The target is phosphopantetheine adenylyltransferase from Bacteroidota.

Target sequence: MKRVAFFPGSFDPFTKGHEDIVRRGLKLFDEIIIGIGTNSAKKRYFEIPEIESAIKRAFQDDERVKVVHYDDLTAAVAQQYGARFIIRGLRNTTDFEYENTISQVNRQLVADLETVFLITSPEFAPISSTIVRELHKFGADISSYIP

Starting minibinder: MEPYERVRVYSERIARNTRWTFEWEQDGDDIEQHLRMYRDPDDEEPIGESTYRFRDGKLTSIDEYTGSDNW

Here is the predicted structure of the unmutated complex.
């Protein structure tokens, strides 16, 4: 049976750190679906079509990577696309405390997705979408942080 | 136990840790529950938040914020 993983996030923007997680995830899974959450409570910096296009370009030669955007429960959307796994990246112990705790709470509500964590590569751990957005606001070149 | 009660009970247990807070409000049939993590207990802004919304006891959304950082 095909092993499909769902990689949810805001991806505002999608960074080389995210790209690394996807490319390494393809060593574990047959397919990865990158899910761009369209959260109404969050103010986006980059537009969804722009983010989606950038991800599609980064993986244009790899049919194992797909991109969607969604506004429903992550678990429901993952199951809709046949994913039995969620993948997430961890940069540090603060990420782990947050992600582990939230994963356990969500298990009280929604069934049956296994969450797999990949520890980020050291060279990408300092990259965050927040830092990239701040640099972009001030006119700095962000090309070294995005695919 | 109802979904919103399961989240509330578990989240209240988590919030005994000073790095986490749990708050909720109800407006008629709508319940909104906020589980927040702070880097330091005295910070004004969380470094991550999960918001659980229920209508008539059924989960309708989970909204997550982690400062838009890499995950």
């Amino acid at each position: 049976m095909k092993r499909v993983a769902f990689f949810p996030g805001s991806f505002d923007p999608f960074t080389k750190g995210h790209e690394d997680i996807v490319r390494r995830g393809l060593k574990l899974f047959d397919e990865i679906i990158i899910g761009i959450g369209t959260n109404s409570a969050k103010k986006r910096y980059f537009e969804i079509p722009e983010i989606e296009s950038a991800i599609k370009r980064a993986f244009q030669d790899d049919e194992r990577v797909k991109v969607v955007h969604y506004d429903d429960l992550t678990a429901a959307v993952a199951q809709q696309y046949g994913a039995r796994f969620i993948i997430r990246g961890l940069r540090n112990t603060t990420d782990f405390e947050y992600e582990n705790t939230i994963s356990q709470v969500n298990r009280q509500l929604v069934a049956d997705l296994e969450t797999v964590f990949l520890i980020t590569s050291p060279e990408f751990a300092p990259i965050s979408s927040t830092i990239v957005r701040e640099l972009h606001k001030f006119g700095a070149d962000i090309s070294s942080y995005i695919p | 136990m109802e979904p919103y009660e399961r989240v509330r009970v578990y989240s209240e247990r988590i919030a005994r840790n000073t790095r986490w807070t749990f708050e909720w409000e109800q407006d008629g049939d709508d319940i909104e529950q906020h589980l927040r993590m702070y880097r330091d207990p005295d910070d004004e802004e969380p470094i991550g938040e999960s918001t659980y919304r229920f209508r008539d006891g059924k989960l309708t959304s989970i909204d997550e914020y982690t400062g838009s950082d890499n995950w």

Every structure and binding effect described here was predicted by computation rather than measured.

Trial 1 made the edit Y10L in the binder's helix, where tyrosine had hydrogen-bonded to target Q104 and rested against it and V105. The verdict: predicted affinity improved, and this became the template, the best design so far and the base for further edits. Leucine kept only the contact with target V105. Perhaps a medium-sized aliphatic side chain fitted that hydrophobic spot well enough to outweigh the lost bond.

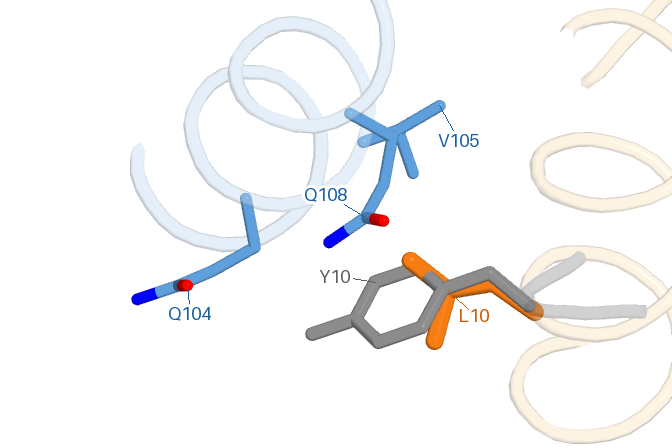
Y10L, with the old side chain gray, the new one orange, and target Q104, V105 and Q108 blue. Each close-up shows one of several predicted models, with close polar atoms joined by dashes; the discussion ignores those that don't recur across predictions.

Trial 2 tried W71R at the binder's tail. Tryptophan had nestled among target G17, H18, I21, G89, R91, T120 and F124, bonding backbone to backbone with G89. When evaluated, the edit neither helped nor hurt predicted binding, so the template stayed. Arginine lay against target R88, a like charge, while binder N70 picked up target R91. These contacts don't explain why losing so much packing cost so little.

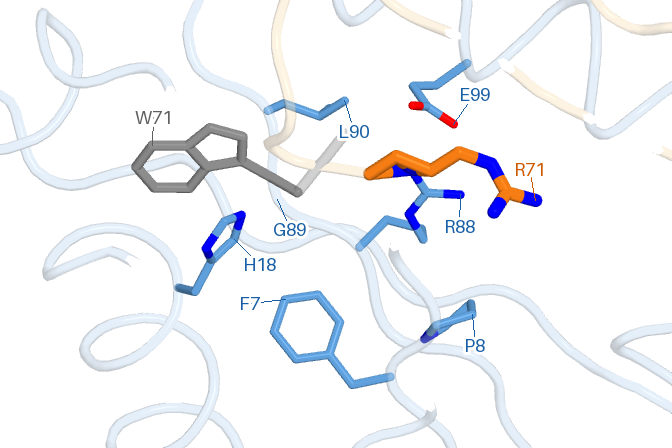
W71R among target F7, P8, H18, R88, G89, L90 and E99.

Trial 3 changed two loop residues, D56N/G67E, neither of which had a steady partner in the template. The pair improved modelled binding and was carried forward. N56 still made no lasting contact, but the E67 backbone bonded to target T130, as glycine's had in the starting design. Binder D69 gained a salt bridge to target K42, and binder L10 reached target Q108. Replacing glycine may have steadied the tail, though neither edit was isolated.

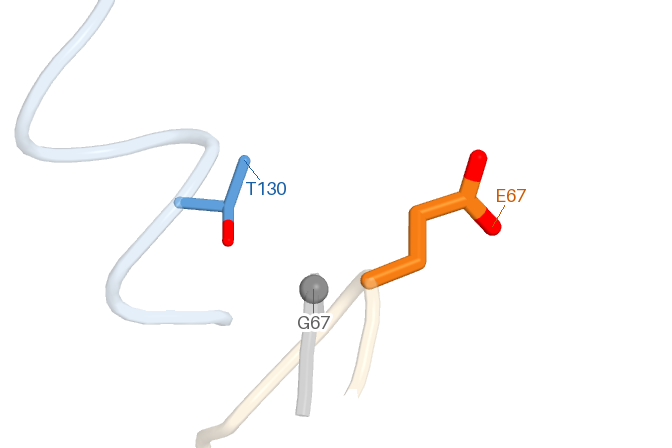
G67E beside target T130.

Trial 4 was M37Q, on the second strand, where methionine had leaned on target E97 and Y98. The expected effect was neither stronger nor weaker binding, and the edit was set aside. Glutamine hydrogen-bonded to target E97 and still touched target Y98, which gained a bond from binder E64. Polar bonding seems to have been an even trade for packing.

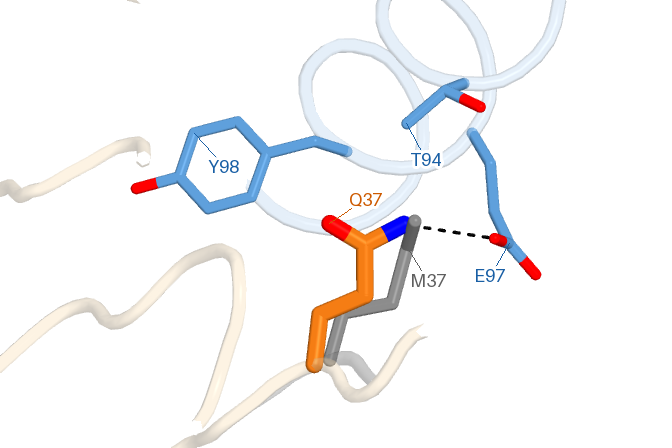
M37Q with target T94, E97 and Y98.

Trial 5 put Y52H on the third strand. Tyrosine had covered target V105 and L109 while hydrogen-bonding to N106. The result: computed affinity fell below that of the template, which stood. Histidine kept target N106 and L109 but lost V105, and the tail lost links to target R91 and K42. The smaller, more polar ring probably covered this hydrophobic patch less well.

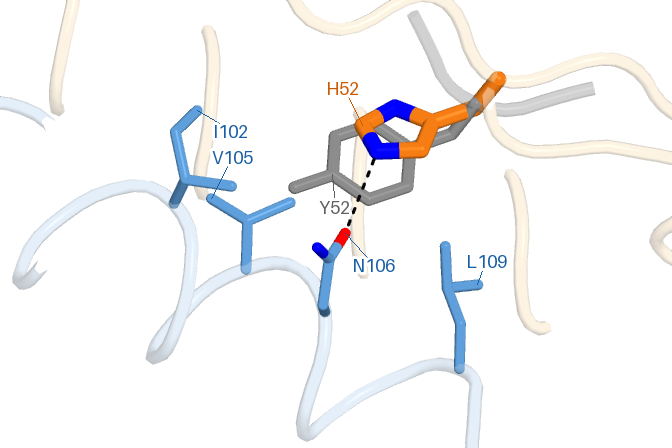
Y52H facing target I102, V105, N106 and L109.

Trial 6 brought R6L to the helix, where arginine had hydrogen-bonded to the backbone of target Q108. On evaluation, it badly hurt predicted binding and was dropped. The variant could not be placed reliably on the target, so we have no new contacts to read. Leucine's side chain cannot donate a hydrogen bond, which suggests an anchor was lost.

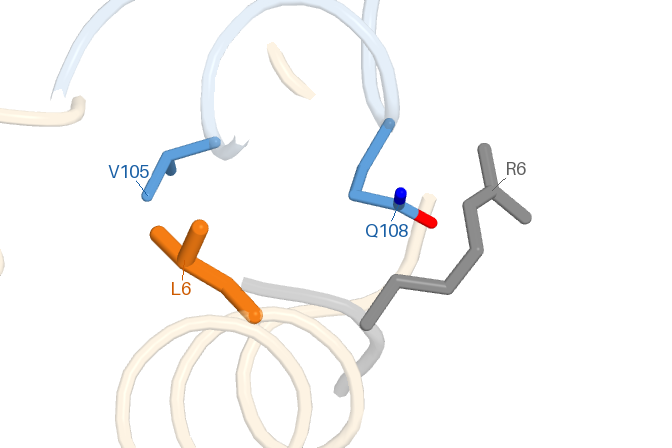
R6L near target V105 and Q108, with the variant laid onto the template's pose.

Trial 7 combined R39V/T60K/Y65F/E67K. In the loops, R39 had no regular partner and E67's backbone bonded to target T130; on the fourth strand, T60 grazed target L73 and Y65 lay against target K42. The set had essentially no effect on predicted binding and was not kept. Those contacts all persisted, and binder I47 added one with target Y98. Notice that position 67 tolerated a charge reversal here, plausibly because it bonded through its backbone.

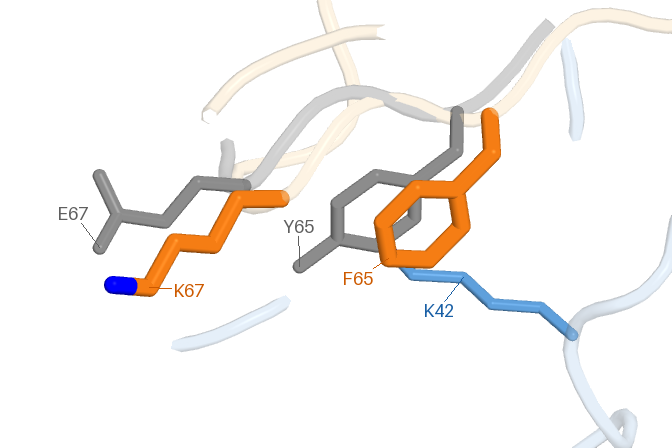
Y65F/E67K with target K42.

Trial 8 made M37Q/S50V/T66N/S68D. On the strands, M37 had touched target E97 and Y98, S50 had skimmed target Y98 and I102, and T66 had rested on target Y98. In the tail, S68 had hydrogen-bonded to target R91. The expected effect was stronger binding, and this became the template.

D68 kept a backbone bond to target R91 and added a salt bridge to it, plus a hydrogen bond to target S128. V50 settled against target I102, the backbones of N66 and E67 bonded to target K42, and Q37 again bonded to target E97. An acid beside arginine and a hydrophobe beside isoleucine both make chemical sense, but we cannot credit any single edit.

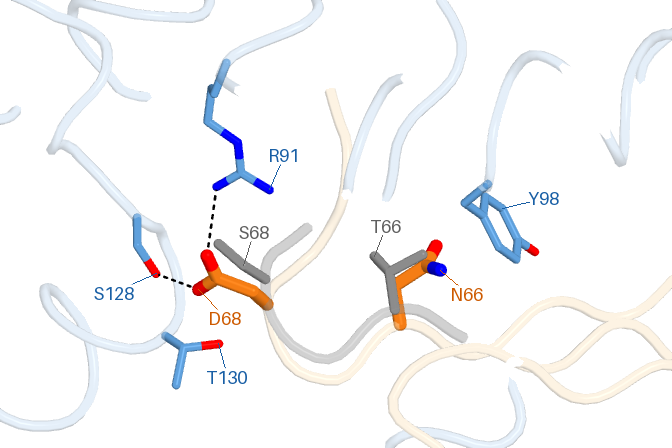
T66N/S68D with target R91, Y98, S128 and T130.

Trial 9 tried Q37I/E67D. Q37 had engaged target E97 and Y98, and E67's backbone had bonded to target K42 and T130. The verdict: predicted affinity dropped far below the template's, and neither edit was kept. Isoleucine touched only target E97, aspartate held only target T130, and binder N66 lost target K42 and Y98. A branched residue unable to bond like glutamine, or a shorter acid in the tail, may have unsettled this region.

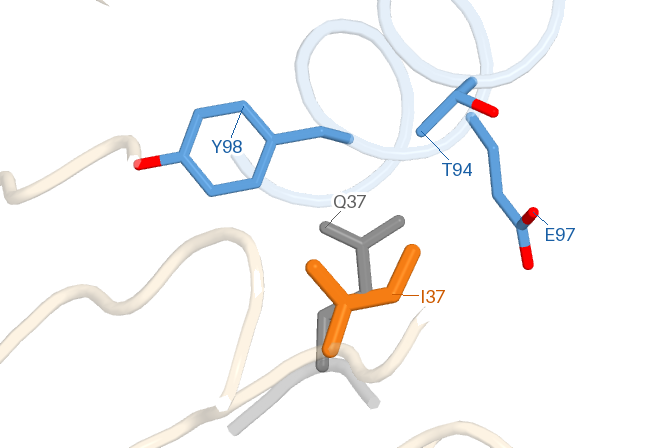
Q37I beside target T94, E97 and Y98.

Trial 10 was V7L/R19P/L59K/E67V. Helix residue V7 had contacted target V105 and L109, and loop residue R19 had formed a salt bridge with target E97. L59, on the fourth strand, had spanned target L73 and L109, while E67 had its backbone bonds to target K42 and T130. Evaluated together, the edits severely hurt modelled binding and were discarded. No trustworthy pose emerged. Crowding, a lost salt bridge or a charge among leucines could each have contributed.

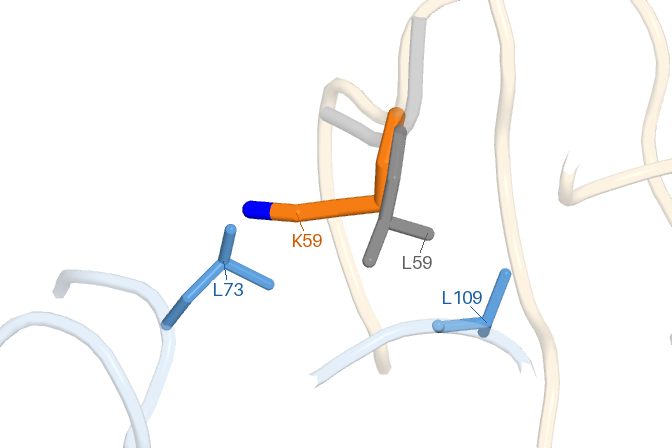
L59K near target L73 and L109, with the variant laid onto the template's pose.

Trial 11 made L10A/Q37M/N66G/N70D. L10 had touched target Q104 and V105, Q37 target E97 and Y98, and N66 target K42 and Y98; in the tail, N70 had hydrogen-bonded to target E99. The set greatly weakened predicted binding, so the template stayed. Alanine scarcely reached the target, glycine made no steady contact, and the tail lost backbone bonds to target K42 and R91. D70 found target H18, R88 and R91, but apparently that could not repay the losses.

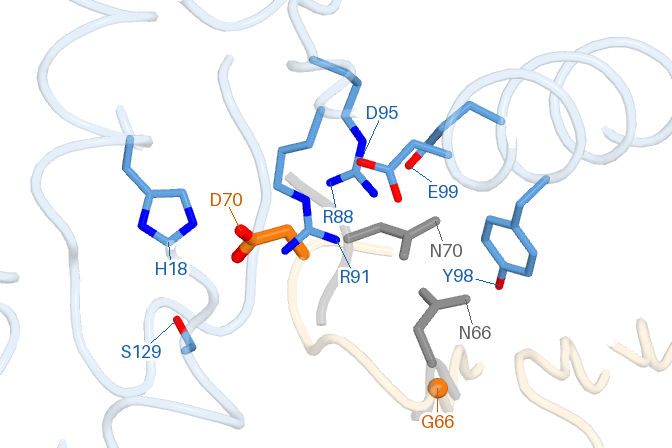
N66G/N70D with target H18, R88, R91, D95, Y98, E99 and S129.

Trial 12 combined L10Q/L59A/D68N/N70D. The two leucines had covered target Q104, V105, L73 and L109, D68 had held target R91 and S128, and N70 had bonded to target E99. The expected effect was much weaker binding, and the set was dropped. Q10 touched target V105 and Q108, and D70 paired with target R133, but A59 lost target L73 and N68 only brushed target R91. Less hydrophobic bulk and the missing charge at 68 are both plausible causes.

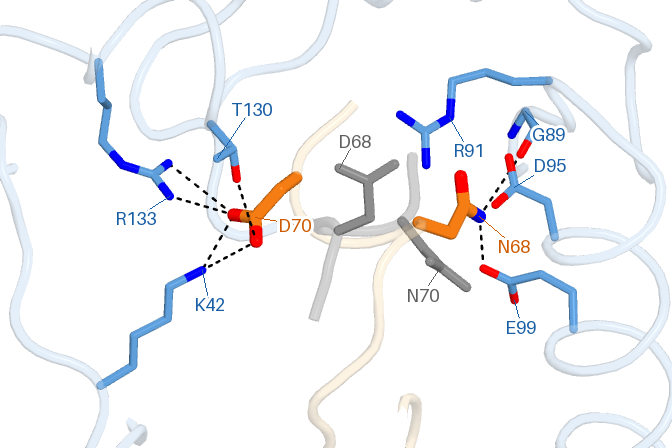
D68N/N70D near target K42, R91, E99, T130 and R133, with the old binder laid onto the new pose.

Trial 13 tried L10Y/Q37M/I62L/N66G. I62, on the fourth strand, had sat against target L73; the others had touched target Q104, V105, E97, Y98 and K42 as before. The result: computed affinity fell sharply, and the template stood. Tyrosine and methionine both found packing, but L62 only grazed target L73 and N106, G66 lost its partners, and binder E49 and E64 stopped bonding to target Y98. As in trial 11, glycine may have loosened the strand, though it was not tested alone.

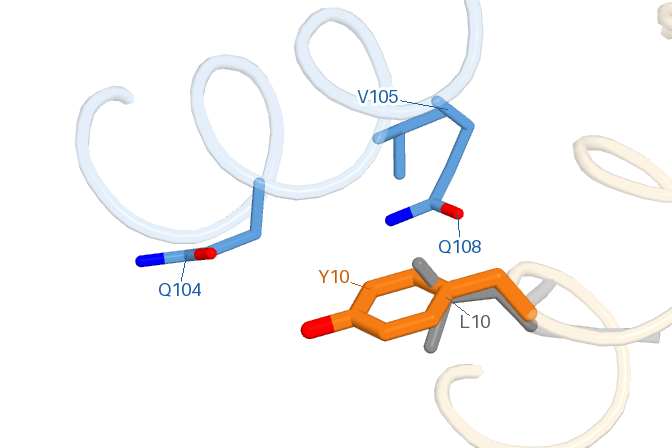
L10Y with target Q104, V105 and Q108.

Trial 14 took L59K by itself, replacing the leucine that bridged target L73 and L109. When evaluated, it badly hurt predicted binding and was rejected. Lysine kept target L109 but lost L73, and hydrogen bonds from binder W20 and E49 to target E97 and Y98 disappeared. Here we can blame one edit, probably because a charge suits this hydrophobic patch poorly.

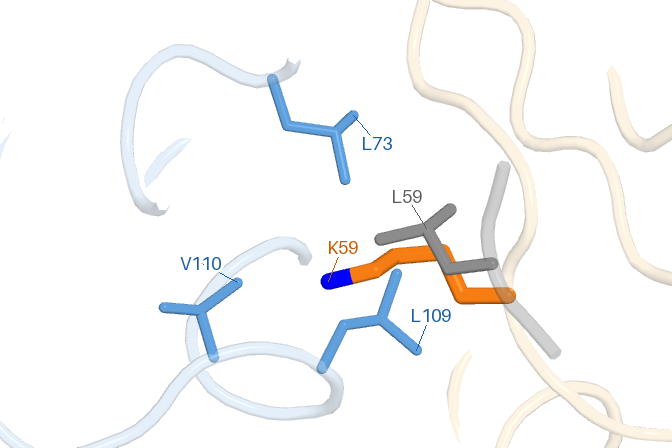
L59K beside target L73, L109 and V110.

Trial 15 paired R6L/D68Q. R6 had bonded to the backbone of target Q108, and D68 to target R91 and S128. The pair greatly weakened modelled binding and was not kept. Leucine touched target Q108 without bonding, while glutamine merely skimmed target H18 and S129. R6L had been very damaging alone on an earlier template, so the share owed to D68Q is uncertain.

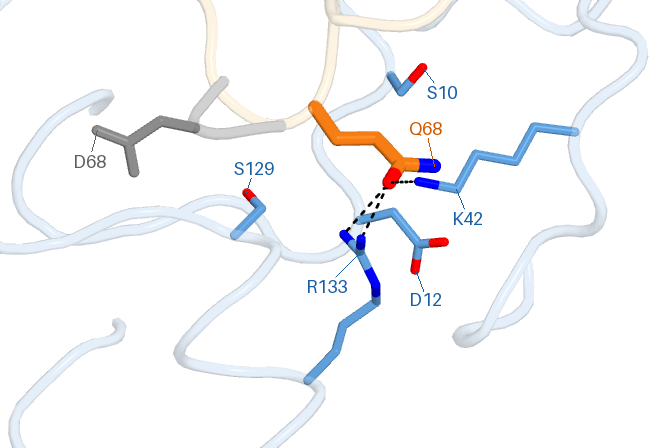
D68Q near target S10, D12, K42, S129 and R133, with the old binder laid onto the new pose.

Trial 16 made E49H/D63L on the third and fourth strands. E49's backbone had bonded to target Y98, and D63 had just reached target N39. Binding was expected to be neither stronger nor weaker, and the template stayed. Histidine lost that bond, while leucine spread over target N39, S40 and A41. The gain and loss may have cancelled.

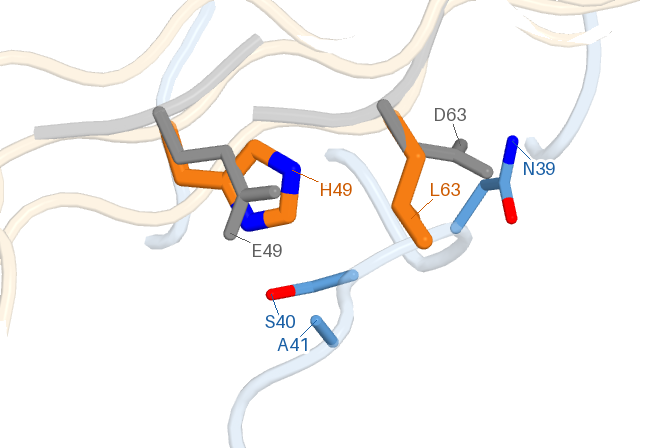
E49H/D63L with target N39, S40 and A41.

Trial 17 tried I62L/E64L on the fourth strand, where I62 had rested on target L73 and E64 had hydrogen-bonded to target Y98. The verdict: predicted affinity fell far below the template's, and the pair was dropped. Both leucines made only glancing contact. Binder Y65 gained a backbone bond to target Y98, but the tail lost links to target K42 and R91. Isoleucine's shape, glutamate's polarity or both may have mattered.

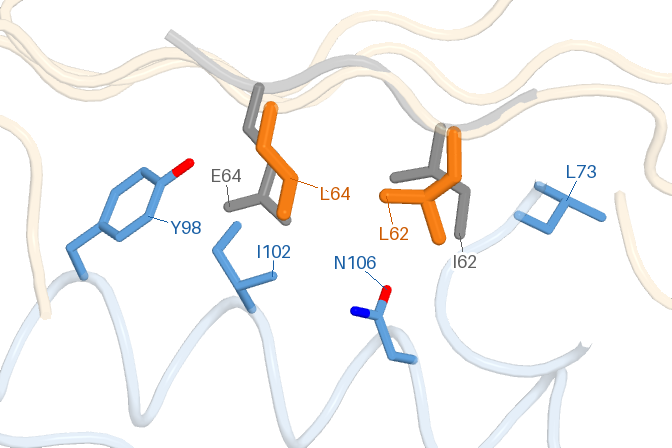
I62L/E64L with target L73, Y98, I102 and N106.

The best design overall was therefore the template from trial 8, carrying Y10L/M37Q/S50V/D56N/T66N/G67E/S68D. It was predicted to bind far better than the start, with a confidently modelled interface.

Final sequence: MEPYERVRVLSERIARNTRWTFEWEQDGDDIEQHLRQYRDPDDEEPIGEVTYRFRNGKLTSIDEYNEDDNW

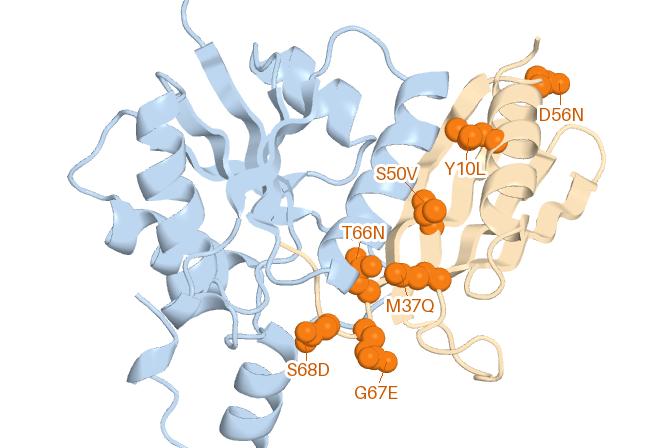
The whole final complex, with the target pale blue, the binder pale orange and side chains that differ from the start as orange spheres.

So what does this target want? The predictions favored hydrophobic cover over target L73, I102, V105 and L109, supplied by binder V7, L10, V50, Y52, F54, L59 and I62. Single edits gave the clearest evidence: leucine over tyrosine at 10, tyrosine over histidine at 52, and leucine over lysine at 59. At the edge of that patch, they favored arginine at 6, bonding to the backbone of target Q108.

Around target E97 and Y98, the favored design mixed packing with polar bonds through binder R19, W20, Q37, E64 and N66, although methionine served equally at 37 when compared directly. Its acidic tail, notably D68 and D69, met target K42, R91 and R133, supported by backbone bonds. Binder W71 packed extensively, yet arginine did about as well there.

The predictions argued most directly against leucine at 6, histidine at 52 and lysine at 59. More tentatively, since these edits came in groups, they disfavored alanine or glutamine at 10, isoleucine at 37, leucine at 62 or 64, glycine at 66, and removing the charge at 68.